# Fitting a nanobody to a Corynebacterium DUF5318 protein

A tryptophan sits on one strand of the DUF5318 domain-containing protein from Corynebacterium, amid a surface of leucines, aspartates and arginines. A nanobody directed at this site was varied in successive rounds, each starting from the running best. All structures and outcomes here were computed rather than measured, and real binding may differ.

Target sequence: MFAYRYEISHEWARRQTLRDFHAGRLLLSDVCDADFLLRTASEFHGSPAERPCPICGGEMRDVKWVYGDALGRRANTARSEDEIDRLVAEVGPITVHFVEVCPECKWNYLCKAFTACPVG

Starting nanobody: QVQLQESGGGLVQAGGSLRLSCTTSGFTSSILAVSWFRQAPGEEREFVGAIWWGDDDTYYADSVKGRFTISRDNAKNTFYLQMNSLKTEDTAVYYCAAAVIRSGDRPWNNNKYYWGQGTQVTVSS

Computed backbone of the complex, before any changes:
Amino acid sequence: MFAYRYEISHEWARRQTLRDFHAGRLLLSDVCDADFLLRTASEFHGSPAERPCPICGGEMRDVKWVYGDALGRRANTARSEDEIDRLVAEVGPITVHFVEVCPECKWNYLCKAFTACPVG
Amino acid sequence: QVQLQESGGGLVQAGGSLRLSCTTSGFTSSILAVSWFRQAPGEEREFVGAIWWGDDDTYYADSVKGRFTISRDNAKNTFYLQMNSLKTEDTAVYYCAAAVIRSGDRPWNNNKYYWGQGTQVTVSS
Repeated sequence: MFAYRYEISHEWARRQTLRDFHAGRLLLSDVCDADFLLRTASEFHGSPAERPCPICGGEMRDVKWVYGDALGRRANTARSEDEIDRLVAEVGPITVHFVEVCPECKWNYLCKAFTACPVG
Repeated sequence: QVQLQESGGGLVQAGGSLRLSCTTSGFTSSILAVSWFRQAPGEEREFVGAIWWGDDDTYYADSVKGRFTISRDNAKNTFYLQMNSLKTEDTAVYYCAAAVIRSGDRPWNNNKYYWGQGTQVTVSS
């Protein structure tokens, strides 16, 4: 069992990025650049996102990327909730990044970050 | 420079098995994942499966799940794709690819890909 704690929200930065894109200060290729690993990881380790892609309106997926020194070589990988539960039980608290990904247009953004902490 | 070379392709009857190899060389400890893809003539490249470098955890496309297995020989820097219960629709050129972390401020989306040359698998009925 684990809980997400210590939220850092990137929603203000996401809005600024979208404003810059719509103003022409960013190109489509600057914001719609999700690579192969991110897109495939979002399919197999991710979950359906609640909001549509801010660029194309398509359905998005949320994927969780994990970090922390205690993870060693497992850091910087995509994990499901069940996998995060097992990792936290093994190594203690880890950092989890919530990244949204549009598989259609390749939009991607880090929306928020947490520390995943063991409970009890 | 990371280099990848596939081998082990060939002709096999439907229902048969084949093991492909992907030998990696010249790379650093920055490899994040090794993936297998395939491409039939006139079709787009299709994801087959992947293995995380750090803990050998694997995942597969639905079309091959339960039939294909990816594994790693740490002593040889070699990855395998074991293909069982082969079907004619598995006929394709198979590629391995390595995702290598590049430094940057978006680690989830800052990878460079190195591709092998491909190996032909032909499944006859």

Numbering runs sequentially along each chain, without an antibody numbering scheme.

## Round 1: Ala33 to Val

Ala33 in CDR1, which only grazed target Leu37, became valine. Predicted affinity fell sharply, and the starting design was retained. Valine rested against Leu37, but binder Trp52 lost contact with target Ala78, suggesting that the extra bulk disturbed nearby packing.

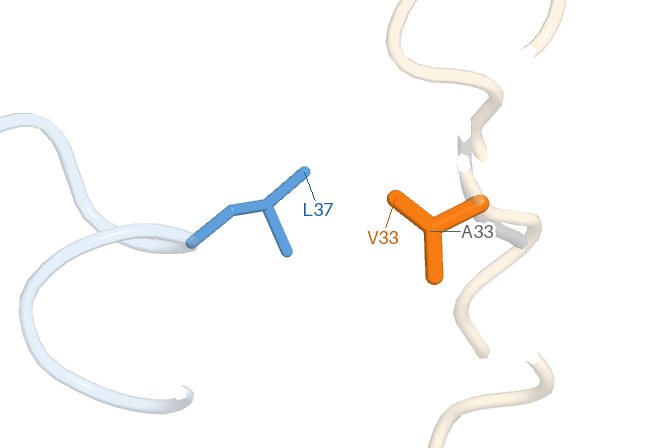
Ala33 to Val beside target Leu37, with the old side chain gray, the new one orange and target residues blue. Dashes in these pictures mark polar contacts in a single prediction; the text counts only contacts that most of the models share.

## Round 2: Ala33 to Val and Asn111 to Phe

The same valine was paired with phenylalanine in place of CDR3 Asn111, which had hydrogen-bonded to target Asp35. The modelled interaction got stronger, and both replacements were carried forward.

Phe111 lay against target Asp35, Leu37 and Trp65, while binder Ile101 reached target Asn76. Since valine alone had been unfavorable, the gain probably came from the new ring covering this largely nonpolar patch.

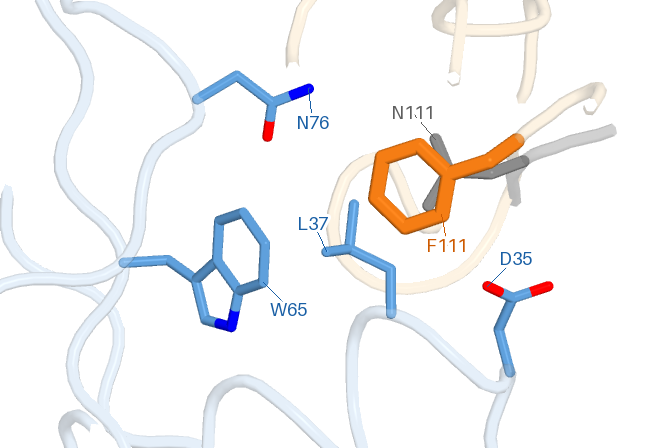
Asn111 to Phe among target Asp35, Leu37, Trp65 and Asn76.

## Round 3: Trp52 to Lys and Tyr59 to His

In CDR2, Trp52 had touched target Thr77 and Ala78, and Tyr59 had touched target Phe44 and His45. Their replacement with lysine and histidine was predicted to be severely damaging. No reliable binding arrangement emerged, perhaps because these more polar side chains could not supply the same broad packing.

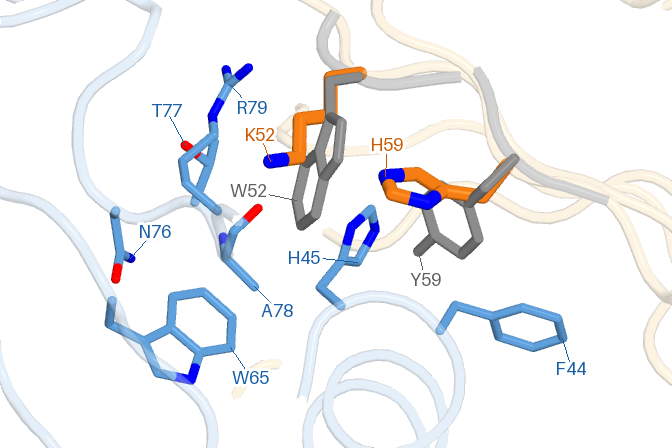
Trp52 to Lys and Tyr59 to His, laid onto the earlier pose near target Phe44, His45, Thr77 and Ala78.

## Round 4: Arg102 to Ile and Tyr113 to Arg

Within CDR3, Arg102 had no lasting target partner, whereas Tyr113 hydrogen-bonded to target Asp35 and the backbone of Leu37. With isoleucine and arginine in their places, predicted affinity dropped steeply. The complex could not be placed with confidence. Losing the tyrosine was the likelier cause, though neither replacement was tested alone.

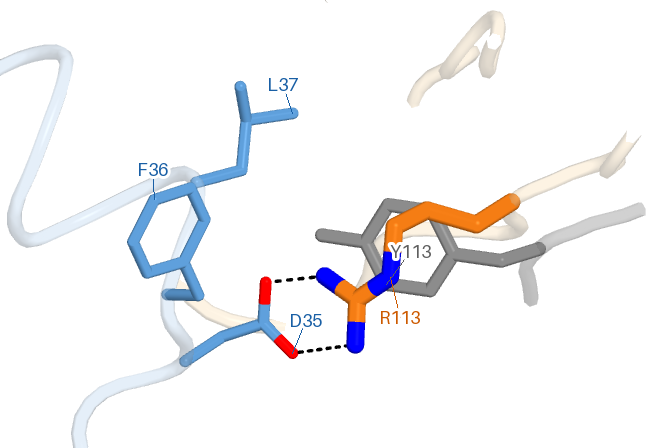
Tyr113 to Arg beside target Asp35, Phe36 and Leu37.

## Round 5: Asn109 to Thr and Tyr113 to Lys

Tyr113 next became lysine, while threonine replaced CDR3 Asn109, which had hydrogen-bonded to the target backbone at Asp33 and Asp35. This variant was predicted to bind far more weakly, and its position was uncertain. A positive charge near the aspartates apparently could not compensate for disturbing precisely oriented hydrogen bonds.

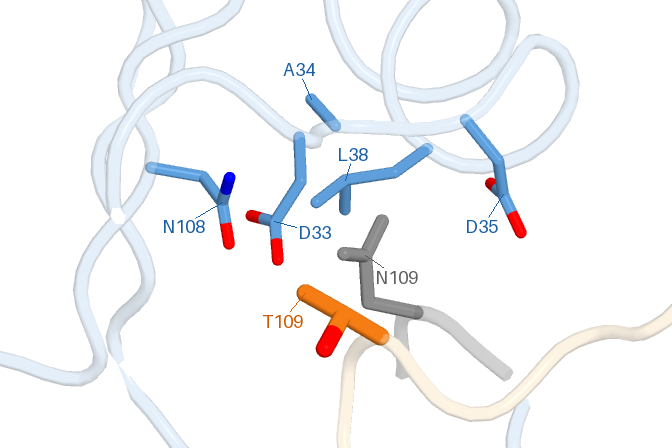
Asn109 to Thr near target Asp33, Ala34, Asp35 and Leu38.

## Round 6: Trp52 to Phe and Phe111 to Gly

Trp52, against target Thr77 and Ala78, shrank to phenylalanine, and Phe111, against target Asp35, Leu37 and Trp65, became glycine. The modelled interaction got much weaker, with no dependable geometry. Both replacements removed nonpolar surface, and glycine may also have loosened CDR3.

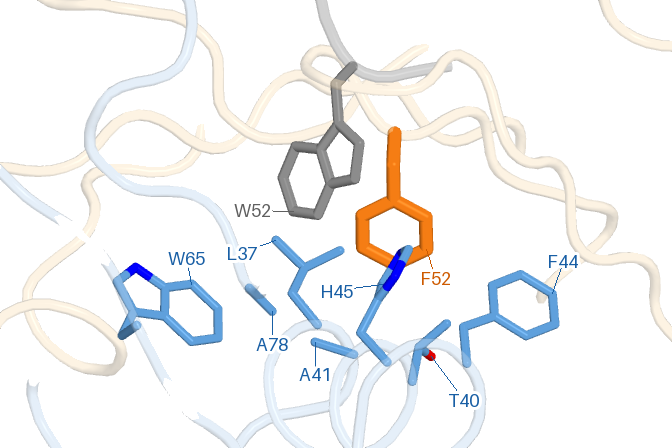
Trp52 to Phe near target His45, Trp65 and Ala78.

## Round 7: Phe111 to Trp

Phe111, covering that same patch, was enlarged to tryptophan. Predicted affinity fell markedly. The larger ring still met target Leu37 and Trp65 but left Asp35, suggesting that it fitted the available space poorly.

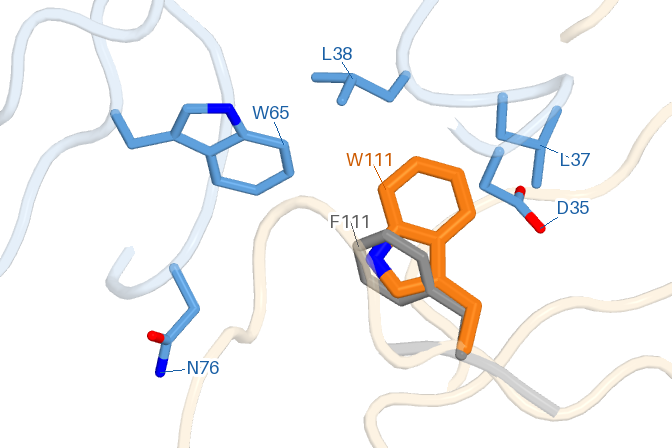
Phe111 to Trp beside target Asp35, Leu37 and Trp65.

## Round 8: Asp57 to Gly

CDR2 Asp57 had formed a salt bridge with target Arg79 while lying near the like charge of target Glu83. With glycine there, the nanobody was predicted to bind more weakly. Glycine made no steady contact, and binder Asp55 lost its packing against target Arg74. The salt bridge had probably outweighed the repulsion.

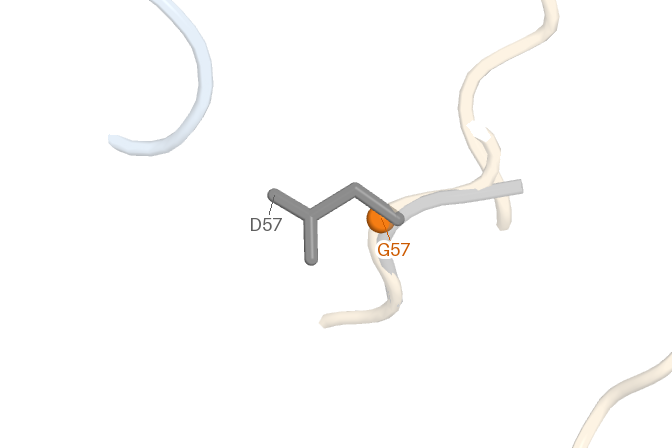
Asp57 to Gly, with the old binder laid onto the new pose and no target residue close enough to draw.

## Round 9: Asp105 to Ile

Asp105 in CDR3, which had no persistent target contact, became isoleucine. The replacement was predicted to be tolerated, with essentially no change, and was not kept. Isoleucine also found no partner, consistent with a position outside the interface.

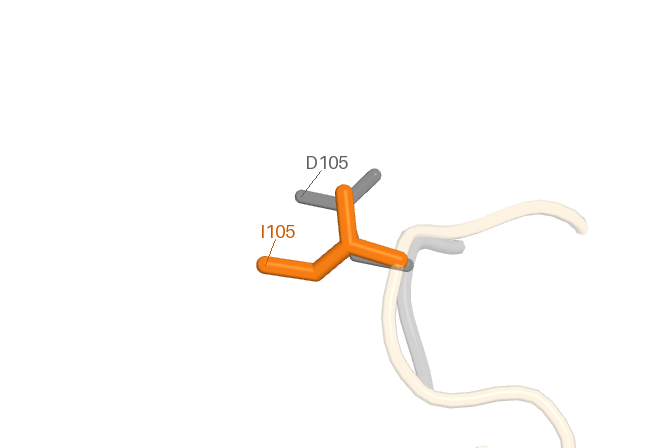
Asp105 to Ile, with no target residue close enough to draw.

## Round 10: Trp108 to Tyr

Trp108 in CDR3 had nestled among target Leu38, Trp65, Val99 and Leu110. When it became tyrosine, predicted affinity rose, giving a new running best.

Tyrosine touched the same residues, and the binder backbone at Ser29 and Ile31 gained hydrogen bonds to target Arg73. The smaller ring may have let the nanobody settle differently, although the local contacts did not explain the gain.

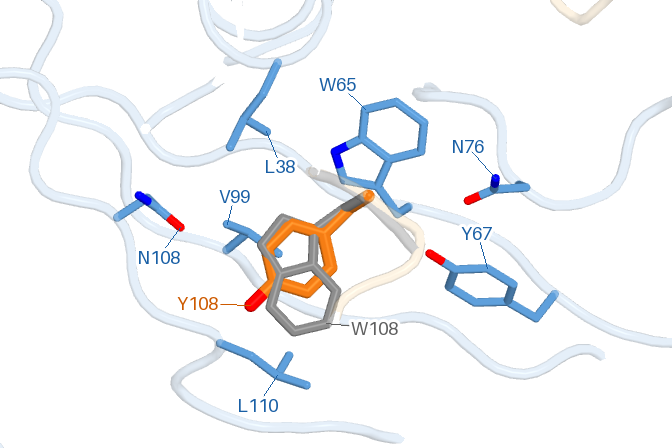
Trp108 to Tyr among target Leu38, Trp65, Val99 and Leu110.

## Round 11: Ser29 to Tyr and Asp55 to Glu

Tyrosine replaced CDR1 Ser29, whose backbone bonded to target Arg73, and glutamate replaced CDR2 Asp55, which touched target Arg74 and formed a salt bridge with Arg79. The pair was predicted to be highly damaging. Tyr29 had no stable partner, and Glu55 only brushed the target. Glutamate kept the charge but may have been too long for the salt bridge; either loss could have mattered.

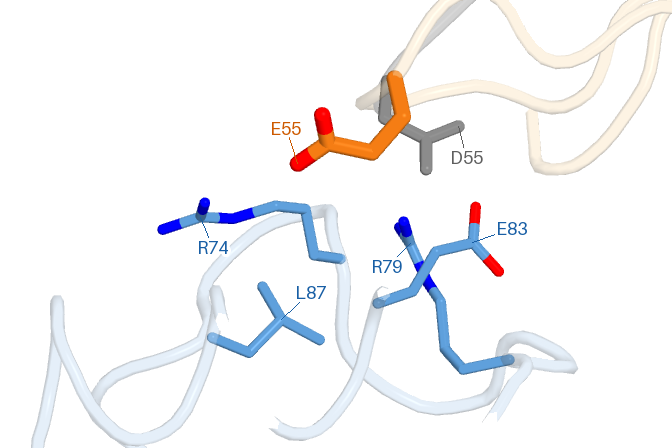
Asp55 to Glu near target Arg74, Arg79, Glu83 and Leu87, with the old binder laid onto the new pose.

## Round 12: Asp55 to Gln and Tyr108 to Ile

Asp55, paired with target Arg79, became glutamine, while Tyr108 in the hydrophobic cluster became isoleucine. The modelled interaction weakened greatly, leaving no trustworthy structure. Removal of the charge, the ring or both could have been responsible.

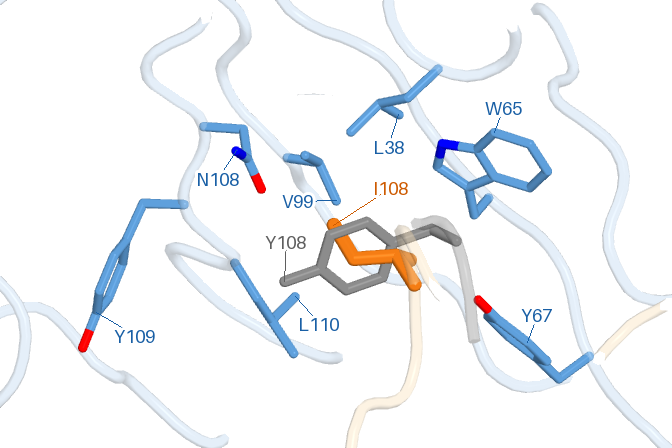
Tyr108 to Ile among target Leu38, Trp65, Val99 and Leu110.

## Round 13: Trp53 to Asp and Gly104 to Glu

CDR2 Trp53, which leaned on target Arg73, became aspartate, and CDR3 Gly104, without a steady contact, became glutamate. The variant was predicted to bind more tightly and became the running best.

Asp53 formed a salt bridge with Arg73, which now hydrogen-bonded to binder Ser30 instead of the Ser29 and Ile31 backbone. Glu104 remained unpartnered. Charge pairing offered the simplest explanation, but the replacements were not separated.

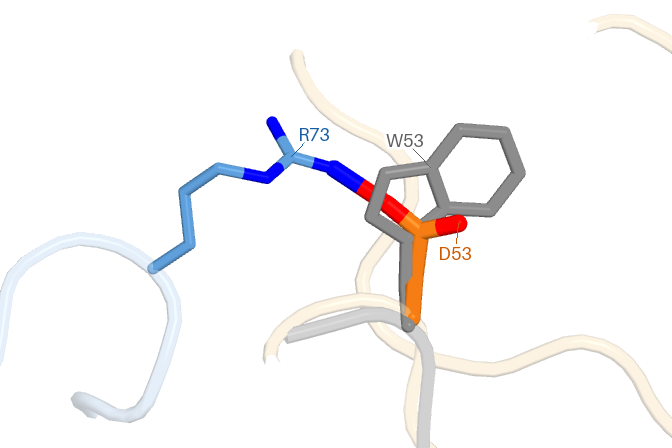
Trp53 to Asp beside target Arg73.

## Round 14: Val100 to Thr and Phe111 to Trp

Threonine replaced CDR3 Val100, which had no regular target contact, and tryptophan again replaced Phe111 against target Asp35, Leu37 and Trp65. Predicted affinity fell steeply. This time tryptophan kept all those partners, so losing Asp35 could not explain both tryptophan results. Excess bulk remained plausible, though threonine may have contributed.

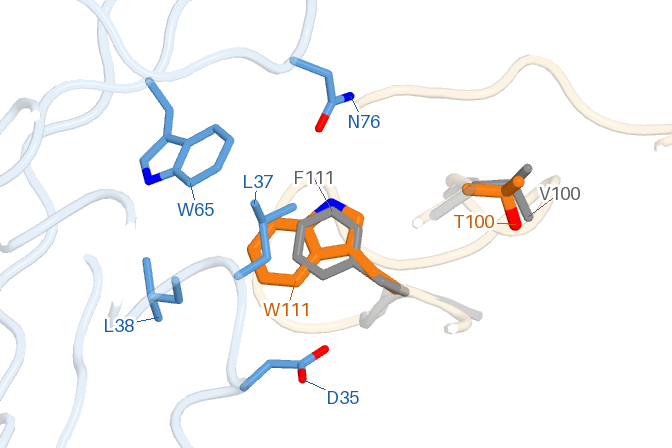
Phe111 to Trp and Val100 to Thr, with target Asp35, Leu37 and Trp65.

## Round 15: Trp52 to Leu and Tyr59 to Val

By now Trp52 hydrogen-bonded to target His45 and touched Trp65, Thr77 and Ala78, while binder Tyr59 met target Phe44 and His45. Leucine and valine in their places made the modelled interaction far weaker. Leu52 retained only Thr77 and Val59 only Phe44, suggesting that smaller aliphatic groups could not span this surface.

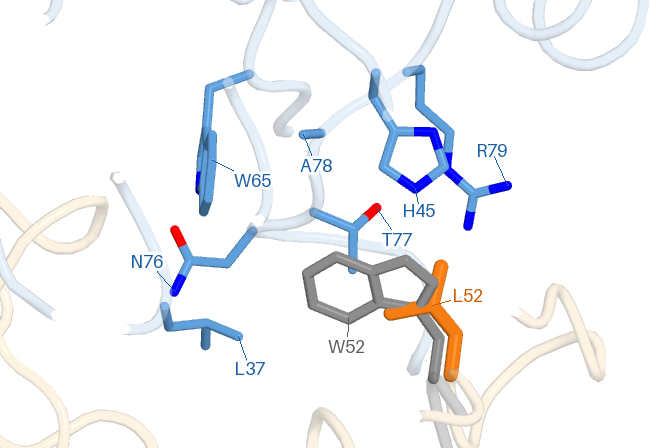
Trp52 to Leu near target His45, Trp65, Thr77 and Ala78.

## Round 16: Tyr108 to Trp and Phe111 to Asn

Tyr108 and Phe111, both touching target Trp65, reverted to their starting residues. The result was predicted to bind much more weakly and had no well-defined placement. As in round 1, binder Val33 was present without Phe111, hinting that the valine depended on that ring.

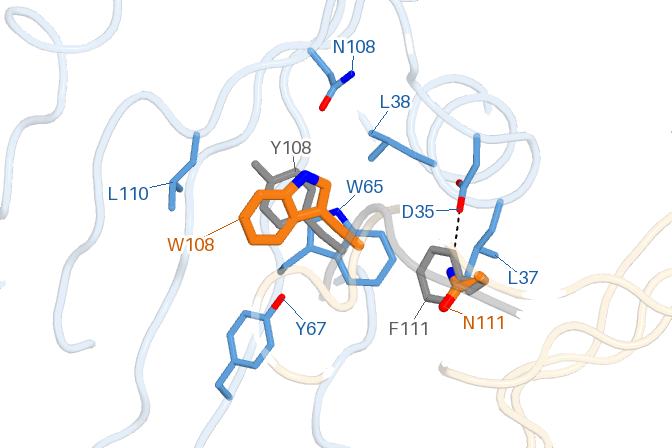
Tyr108 to Trp and Phe111 to Asn around target Leu37, Leu38 and Trp65.

## Round 17: Asp55 to Glu and Arg106 to His

Asp55, the partner of target Arg79, became glutamate. Histidine replaced CDR3 Arg106, which had a salt bridge to target Asp33 and a hydrogen bond to target Asn108. Predicted affinity plunged, and no convincing complex emerged, possibly because charge pairs in both loops were disrupted.

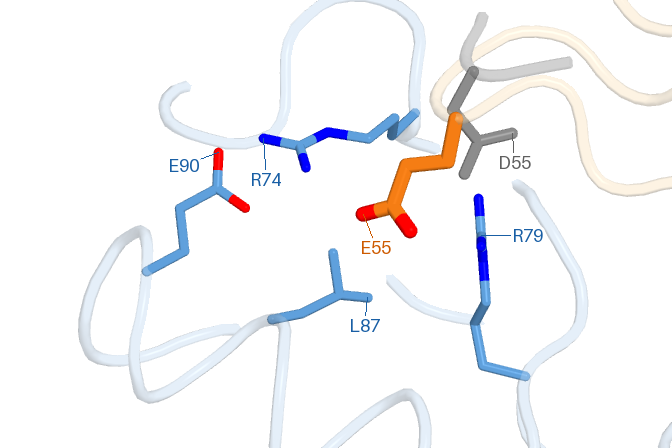
Asp55 to Glu, laid onto the earlier pose near target Arg74 and Arg79.

## Round 18: Arg106 to Thr

Arg106, bonded to target Asp33 and Asn108, was replaced alone by threonine. The modelled interaction got weaker, so arginine stayed. Threonine held neither partner, presumably being too short and lacking the charge.

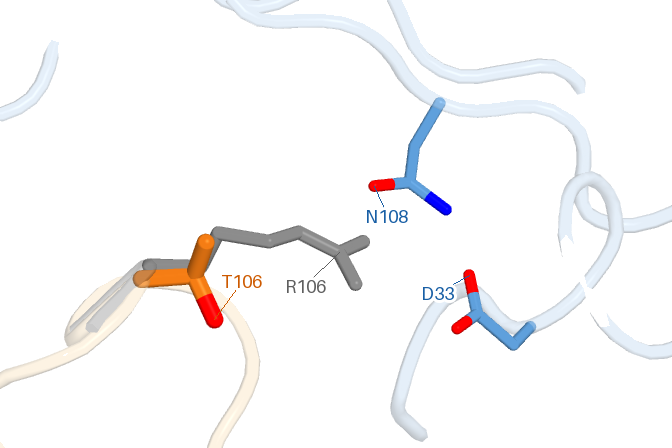
Arg106 to Thr near target Asp33 and Asn108.

## What the predictions favor

The best design came from round 13 and was predicted to bind far more tightly than the start. It carried Ala33 to Val, Trp53 to Asp, Gly104 to Glu, Trp108 to Tyr and Asn111 to Phe.

Final nanobody: QVQLQESGGGLVQAGGSLRLSCTTSGFTSSILVVSWFRQAPGEEREFVGAIWDGDDDTYYADSVKGRFTISRDNAKNTFYLQMNSLKTEDTAVYYCAAAVIRSEDRPYNNFKYYWGQGTQVTVSS

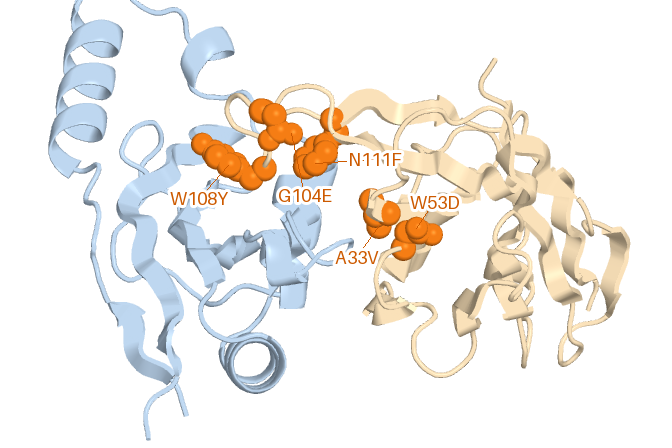
The final complex, with the target pale blue, the binder pale orange and the changed side chains as orange spheres.

The predictions favor aromatic rings of particular sizes around target Trp65: tyrosine at binder position 108 and phenylalanine at 111, each preferred to tryptophan. They also support keeping binder Trp52 and Tyr59 beside target His45, although these were changed only in combinations. Framework Phe37 and Phe47 covered target Phe36 but were never varied.

Around this core, the predictions favor complementary polar groups: binder aspartates at 53, 55 and 57 facing target Arg73 and Arg79, binder Arg106 facing target Asp33, and hydrogen bonds from binder Asn109 and Tyr113 around target Asp35. They argue against trading interface rings for aliphatic side chains, breaking salt bridges, or introducing Val33 without Phe111.